# Tuning a nanobody against a HEPN domain, one variant at a time

A largely helical surface that mixes charged and oily side chains poses an awkward problem: a binder has to shield the oily ones from water without leaving buried charges unpaired. Here that surface belongs to a SAV-6107-like HEPN domain-containing protein from Nocardiaceae, and the binder is a 118-residue nanobody. All structures and binding effects below are computed predictions, not laboratory measurements.

Target sequence: MQAAGERDPRERFRTAYLAALRGAGAVIALTGADNAPRARSRNAWVLMQGAAPEFTMWADYFSSRSELRAALEAGLDRDVDDDEADEFSSRVGAFLHDVEDLLSASARLRPAPGWTGGLTG

Starting nanobody: EVQLQASGGGLVQPGGSLRLSCAASGITSGIFATSWYRQAPGKQREVVATIRFLGATEYQDSVEGRFTISRDMAKNTVYLQMNSLKPEDTAVYFCNAETLGRRFSDYWGQGTQVTVSS

Predicted starting complex, target first:
């Protein structure tokens, strides 16, 4: 979901954030949230990191943006300019590509050791 | 905050091979994509190959099948294996890391010259 038609950068940020949350949901569902120890948070980024530690950098990034989202939801007068909204949307796009790659790899091939790109480390 | 060091360029004959290396240091935990670009004299810089955080790769059509991008996560190094080199591959090659940062946080290595001539 691209927010290309949105002229308000705050709304573009919110729309992009929701897309990222849906991507996190897909990672959590694919990797089996039930495999995690008793979940102590309903925070999507914490859950995603627990389910797929290779996504830790994305989880950290989106967690750092959650304060801005919360301020916008509360109606606080926080400025988001076009450059910030564009940058954030671009990062969400990159994240969703990584999610798609994960989902495609999991669906496509009979696994061999390491086919998910990293258990040798 | 990320430093990239590119190396491995040189002079080779058509049909030859080179392997470029791009070593990352500093705060590398936020890198989500690493690319090789090239720029021939008088031309715009163009992307040649990209490897994303989870290992997916993409190539420019003109190099697909001849070039292979790969990485060693333990060394924070990305490689470009260039086989079957042609004179049109002559360019300065640059590595680029896209990072999670405040604004468009791309980092570039210094260029390494690749020259393919008889």
């Amino acid at each position: 979901m691209q927010a290309a038609g949105e002229r308000d950068p705050r709304e573009r940020f919110r729309t992009a954030y929701l897309a990222a949350l849906r991507g996190a949901g897909a990672v959590i569902a694919l990797t089996g949230a039930d495999n995690a120890p008793r979940a102590r948070s309903r925070n999507a980024w914490v859950l995603m990191q627990g389910a797929a530690p290779e996504f830790t950098m994305w989880a950290d990034y989106f967690s750092s943006r959650s304060e801005l989202r919360a301020a916008l939801e509360a109606g606080l007068d926080r400025d988001v300019d076009d450059d910030e909204a564009d940058e954030f949307s671009s990062r969400v796009g990159a994240f969703l590509h990584d999610v798609e790659d994960l989902l495609s790899a999991s669906a496509r091939l009979r696994p061999a050791p390491g086919w998910t790109g990293g258990l040798t480390g | 905050e990320v430093q990239l060091q590119a190396s491995g360029g040189g002079l080779v004959q058509p049909g030859g091979s080179l392997r470029l290396s791009c070593a990352a240091s500093g705060i590398t935990s936020g890198i989500f994509a690493t690319s090789w670009y090239r720029q021939a004299p008088g031309k715009q810089r163009e992307v040649v190959a990209t490897i994303r955080f989870l290992g997916a790769t993409e190539y420019q059509d003109s190099v697909e099948g001849r070039f292979t991008i790969s990485r060693d996560m333990a060394k924070n190094t990305v490689y470009l294996q260039m086989n079957s080199l042609k004179p049109e591959d002559t360019a300065v090659y640059f590595c680029n890391a896209e990072t999670l940062g405040r604004r468009f946080s791309d980092y570039w290595g210094q260029g390494t010259q690749v020259t393919v001539s008889s």

Numbering runs sequentially along each chain, not by an antibody scheme. Each variant is built on and compared with the working design, the best so far.

## S105E

Problem: Is S105E, in the binder's CDR3 loop, predicted to raise, lower or preserve binding?

Solution: It lowers predicted binding. The swap adds a negative charge, but neither version has a reliable placement on the target, so contacts cannot explain the result.

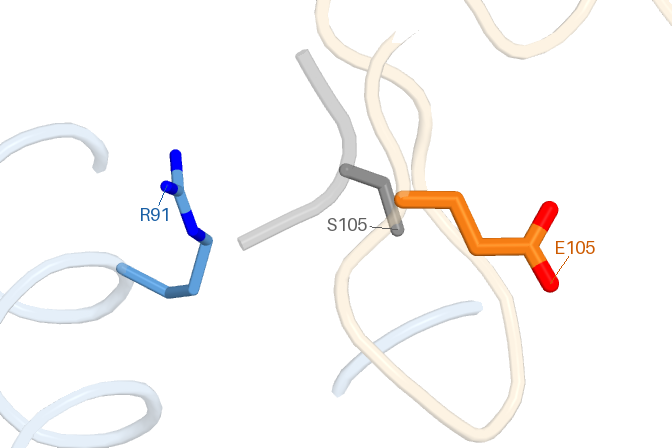
S105E near target R91, with the old side chain gray, the new one orange and target residues blue. Throughout, dashed lines are the polar contacts of just the one model drawn; a bond that most other predictions lack is treated as absent in the text.

## L100Q

Problem: True or false: L100Q, in CDR3, is expected to outperform the working design.

Solution: False, it is expected to underperform. A polar amide replaces leucine's oily tip. Losing hydrophobic surface may matter, though both binding geometries are uncertain.

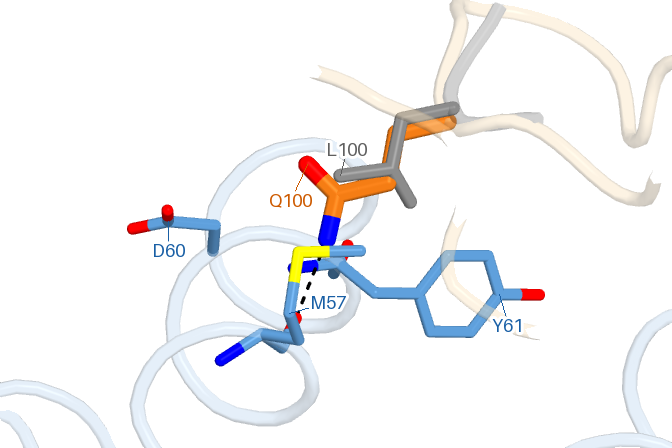
L100Q with target M57, D60 and Y61, the old binder laid onto the new pose.

## R102L

Problem: Would R102L, in CDR3, damage the modelled interface?

Solution: Yes, predicted binding suffers. The loop gives up a positive charge, but with neither version settling convincingly on the target, no lost partner can be identified.

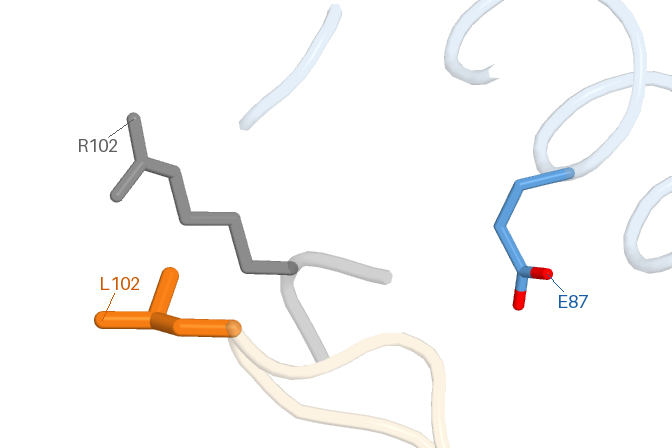
R102L shown with target E87.

## F53H

Problem: Quick question: does F53H, in CDR2, make the nanobody bind better?

Solution: Yes, predicted binding goes up. The previously uncertain complex now has a defined geometry, with binder H53 resting against target M57 and hydrogen bonding to the backbone of target loop residue E54. Histidine keeps a flat ring while adding nitrogens that phenylalanine lacks, which plausibly suits a spot where an oily side chain adjoins exposed backbone. F53H joins the working design.

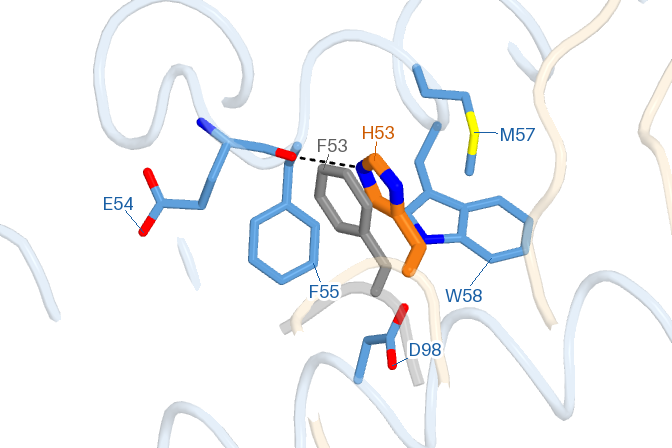
F53H among target E54, F55, M57, W58 and D98.

## L100I

Problem: Does L100I favour binding or disfavour it?

Solution: It is predicted to disfavour it. Binder L100 nestles against target M57, W58, Y61 and R91, all on helices. Isoleucine, branching closer to the backbone, keeps the hydrophobic partners but loses R91.

Elsewhere, binder R52 trades its hydrogen bond to target H97 for one to the A94 backbone and a salt bridge with D98. Binder H53 also loses its bond to target E54, so a small change of shape seems to reach as far as CDR2.

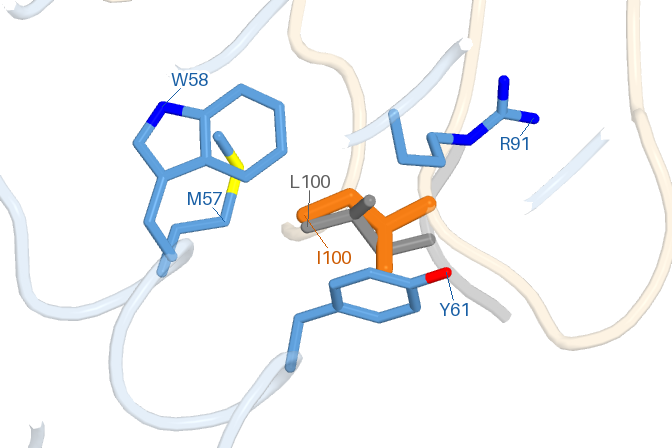
L100I beside target M57, W58, Y61 and R91.

## L100G

Problem: Does L100G raise, lower or preserve binding?

Solution: It lowers predicted binding sharply, and the nanobody no longer has a dependable position. Glycine removes the side chain that lies against target M57, W58, Y61 and R91, and may loosen CDR3 too.

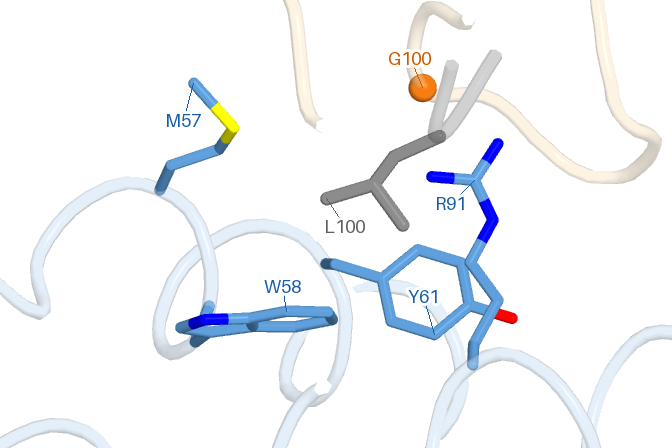
L100G with target M57, W58, Y61 and R91.

## L100Y

Problem: True or false: L100Y would bind better than the working design.

Solution: False, it is predicted to bind far worse. Leucine's packing gives way to an uncertain arrangement. Although target W58 and Y61 are aromatic, tyrosine's rigid ring and polar tip may not fit the space beside them.

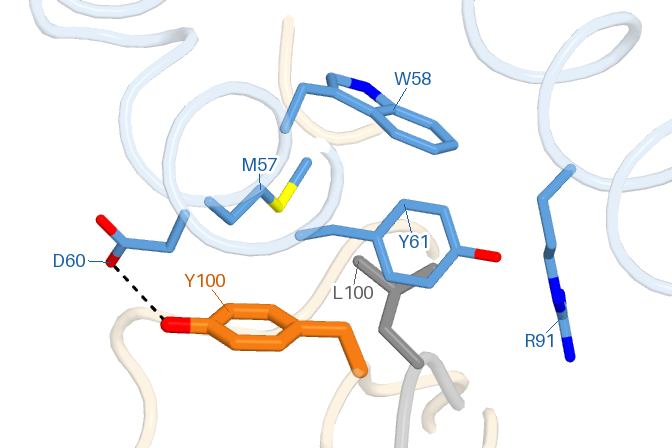
L100Y near target M57, W58, D60, Y61 and R91.

## I31G

Problem: Would I31G, in CDR1, harm the interface?

Solution: Yes, predicted binding suffers badly, and the placement becomes unreliable. Binder I31 only grazes target M57, which hardly explains so large a loss. Its side chain may support the shape of CDR1, which glycine would leave more flexible.

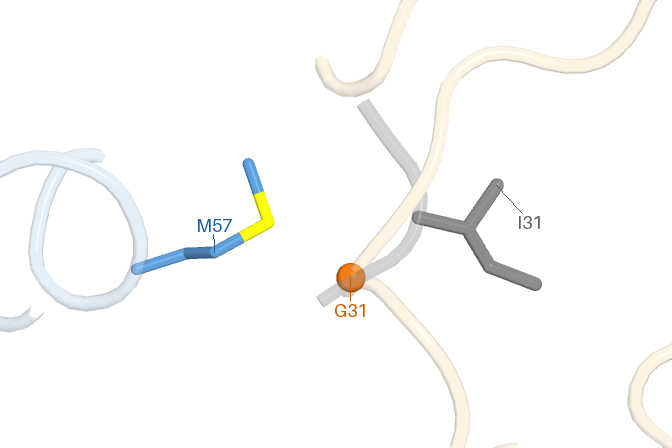
I31G with target M57, the variant laid onto the earlier design's pose.

## L100T and F104A

Problem: Do L100T and F104A, both in CDR3, improve binding?

Solution: No, predicted binding is much worse, with no clear bound geometry. In the working design, L100 covers the target patch around W58, while F104 leans on target D83 and hydrogen bonds through its backbone to E87. Both swaps remove hydrophobic bulk, but their separate costs are unknown.

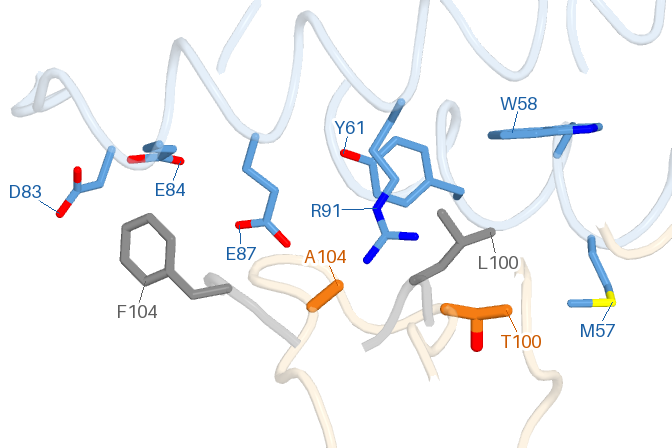
L100T and F104A with target M57, W58, Y61, D83, E84, E87 and R91.

## T99V

Problem: Is T99V, in CDR3, favourable or unfavourable for binding?

Solution: The prediction is strongly unfavourable, and the complex becomes poorly defined. Binder T99 hydrogen bonds to target R91 through its backbone, which valine also has, so that contact is no explanation. The side chains are similar in shape, hinting that threonine's polarity helps set the loop.

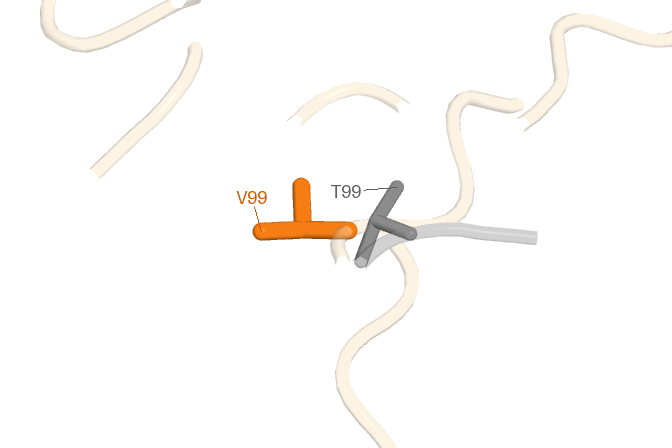
T99V, with no target residue close enough to draw.

## L100V

Problem: Does L100V strengthen, weaken or preserve binding?

Solution: It weakens predicted binding. Like isoleucine, valine still touches target M57, W58 and Y61 but misses R91. Binder F104 gains packing against target E87 and R91, apparently too little to compensate. These aliphatic substitutes keep the nanobody in place, yet leucine's shape seems to fit better.

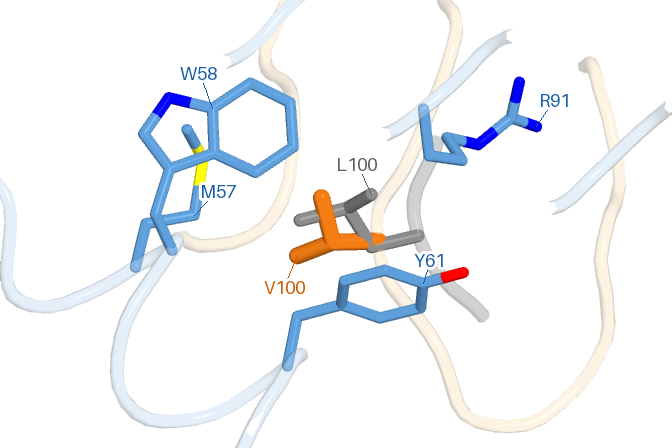
L100V alongside target M57, W58, Y61 and R91.

## L100R

Problem: True or false: L100R would beat the working design.

Solution: False, it is expected to fall far behind, and its position on the target is doubtful. Arginine has length to spare, but it would bring a positive charge into leucine's mostly oily surroundings, next to target R91. Both burial and repulsion could be costly.

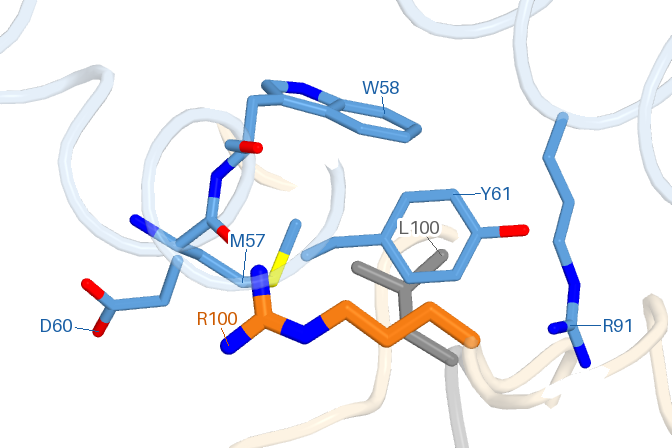
L100R with target M57, W58, D60, Y61 and R91, the variant laid onto the earlier design's pose.

## F32T

Problem: Would F32T, in CDR1, damage the interface?

Solution: Yes, modelled binding suffers greatly. Binder F32 lies against target W58, R91 and A94, whereas the threonine variant finds no convincing placement. A small polar side chain probably cannot replace the ring's broad face.

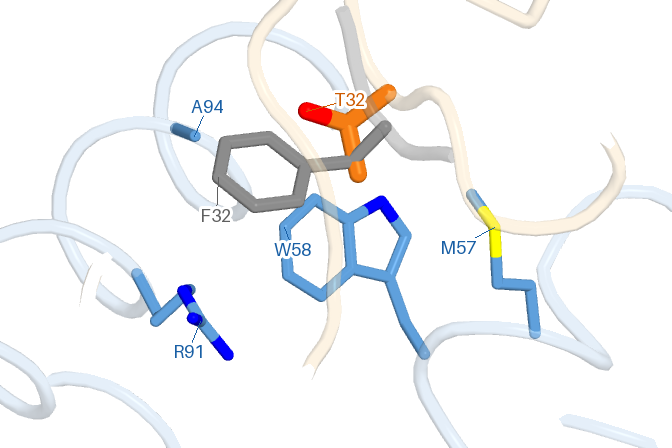
F32T near target M57, W58, R91 and A94.

## G30M and F32I

Problem: Do G30M and F32I, both in CDR1, make binding better?

Solution: No, predicted binding drops steeply and the geometry turns uncertain. Binder G30 only brushes target M57, and methionine might crowd that spot or restrict the loop. F32I stays hydrophobic but removes the ring beside target W58. Either swap could be responsible.

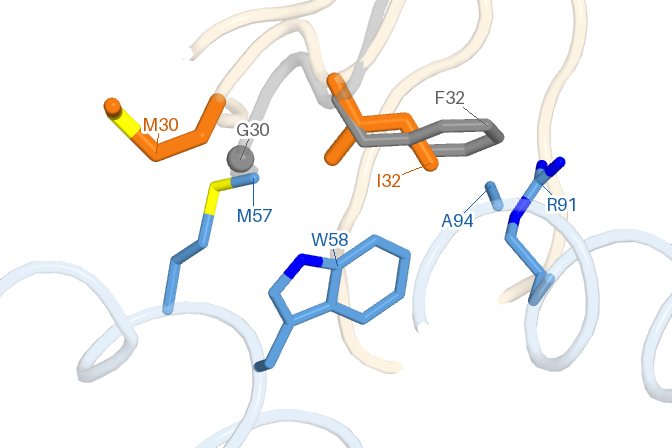
G30M and F32I with target M57, W58, R91 and A94.

## T99R and R102L

Problem: Do T99R and R102L together favour binding or disfavour it?

Solution: They are predicted to disfavour it. Binder position 99 loses its backbone hydrogen bond to target R91 and keeps only a glancing contact. Binder R102 skims target E87 and R91, while L102 skims R65 and E87.

Binder E98 gains a salt bridge with target R91, but binder H53 loses its bond to target E54. The lost hydrogen bonds may outweigh the new ion pair, though neither swap can be singled out.

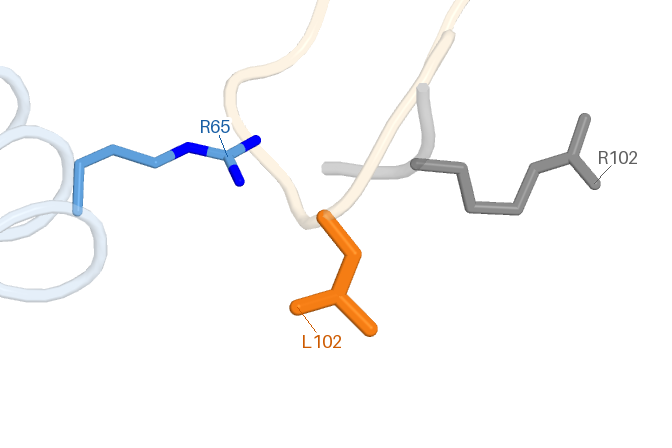
R102L shown with target R65.

## E98K and G101K

Problem: Do E98K and G101K, in CDR3, raise, lower or preserve binding?

Solution: They raise predicted binding. Neither lysine holds a steady contact with the target. Before the swaps, binder E98 has none either, and G101 only grazes target R91.

The differences appear nearby: binder R103 moves a salt bridge from target D81 to E87, and binder F104 gains packing on E87. A more positive loop may suit this acidic surface, or its shape may shift. The swaps share the credit, and both join F53H in the working design.

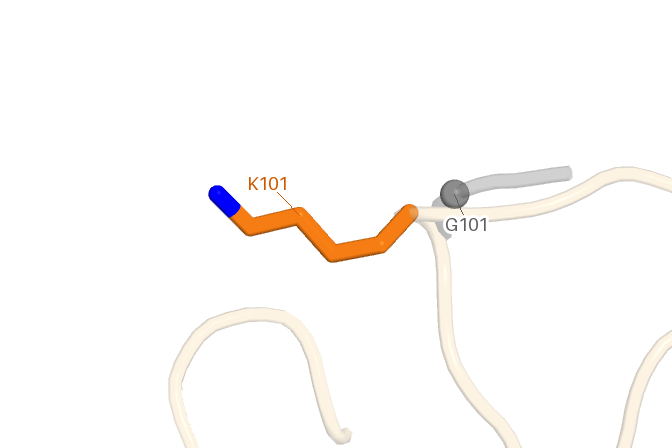
G101K, with no target residue close enough to draw.

## S105E, revisited

Problem: True or false: S105E would outperform the current working design.

Solution: True, it is predicted to bind better, and the swap is kept. Neither serine nor glutamate steadily touches the target. Binder R103 loses packing on target E84 and comes close to the like charges of R65 and R91, so the contacts do not explain the gain. The same swap hurts the starting design, suggesting that its effect depends on context, perhaps the loop's added lysines.

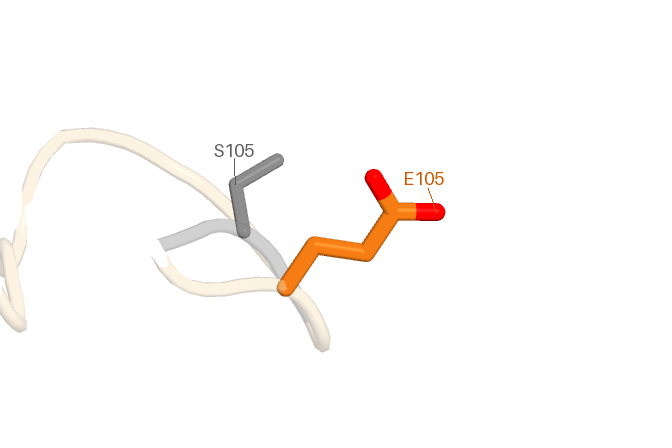
S105E, with no target residue near enough to draw.

## The resulting design

The best design overall carries F53H, E98K, G101K and S105E. It is predicted to bind far better than the start, with moderate confidence in the modelled interface.

Final nanobody: EVQLQASGGGLVQPGGSLRLSCAASGITSGIFATSWYRQAPGKQREVVATIRHLGATEYQDSVEGRFTISRDMAKNTVYLQMNSLKPEDTAVYFCNAKTLKRRFEDYWGQGTQVTVSS

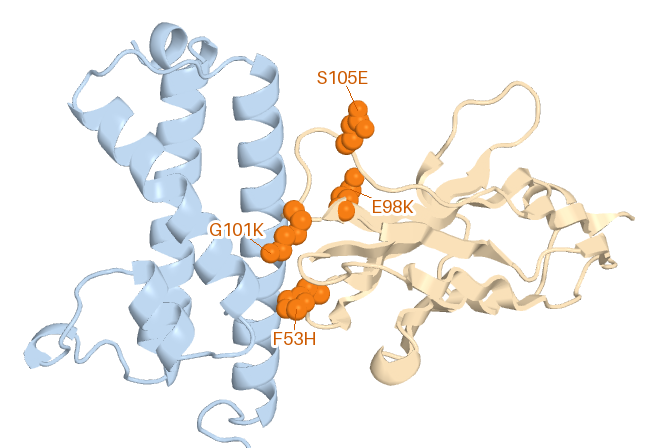
The whole final complex, with the target pale blue, the binder pale orange and side chains that differ from the start as orange spheres.

## What this target wants

The predictions favour well-fitted hydrophobic cover for target M57, W58 and Y61. At binder position 100, that means leucine: isoleucine and valine fall short, while glycine, tyrosine and arginine fare far worse. Phenylalanine at 32 shares this patch, and histidine at 53 combines packing with a hydrogen bond to the target backbone at its edge.

Around that core, the modelled interface pairs positive side chains with target acids. Binder R52 forms salt bridges with target D98 and D101, and binder R103 with target E84 and E87, while binder L54, A56 and F104 add packing. None of these is swapped alone, so their preferences are inferred from the structure.

The predictions also favour keeping binder I31 and T99, and adding lysines at 98 and 101 together, with glutamate at 105 in that setting. They argue against shrinking or charging the hydrophobic core, and against assuming that a loop residue is free to change because its side chain makes little contact.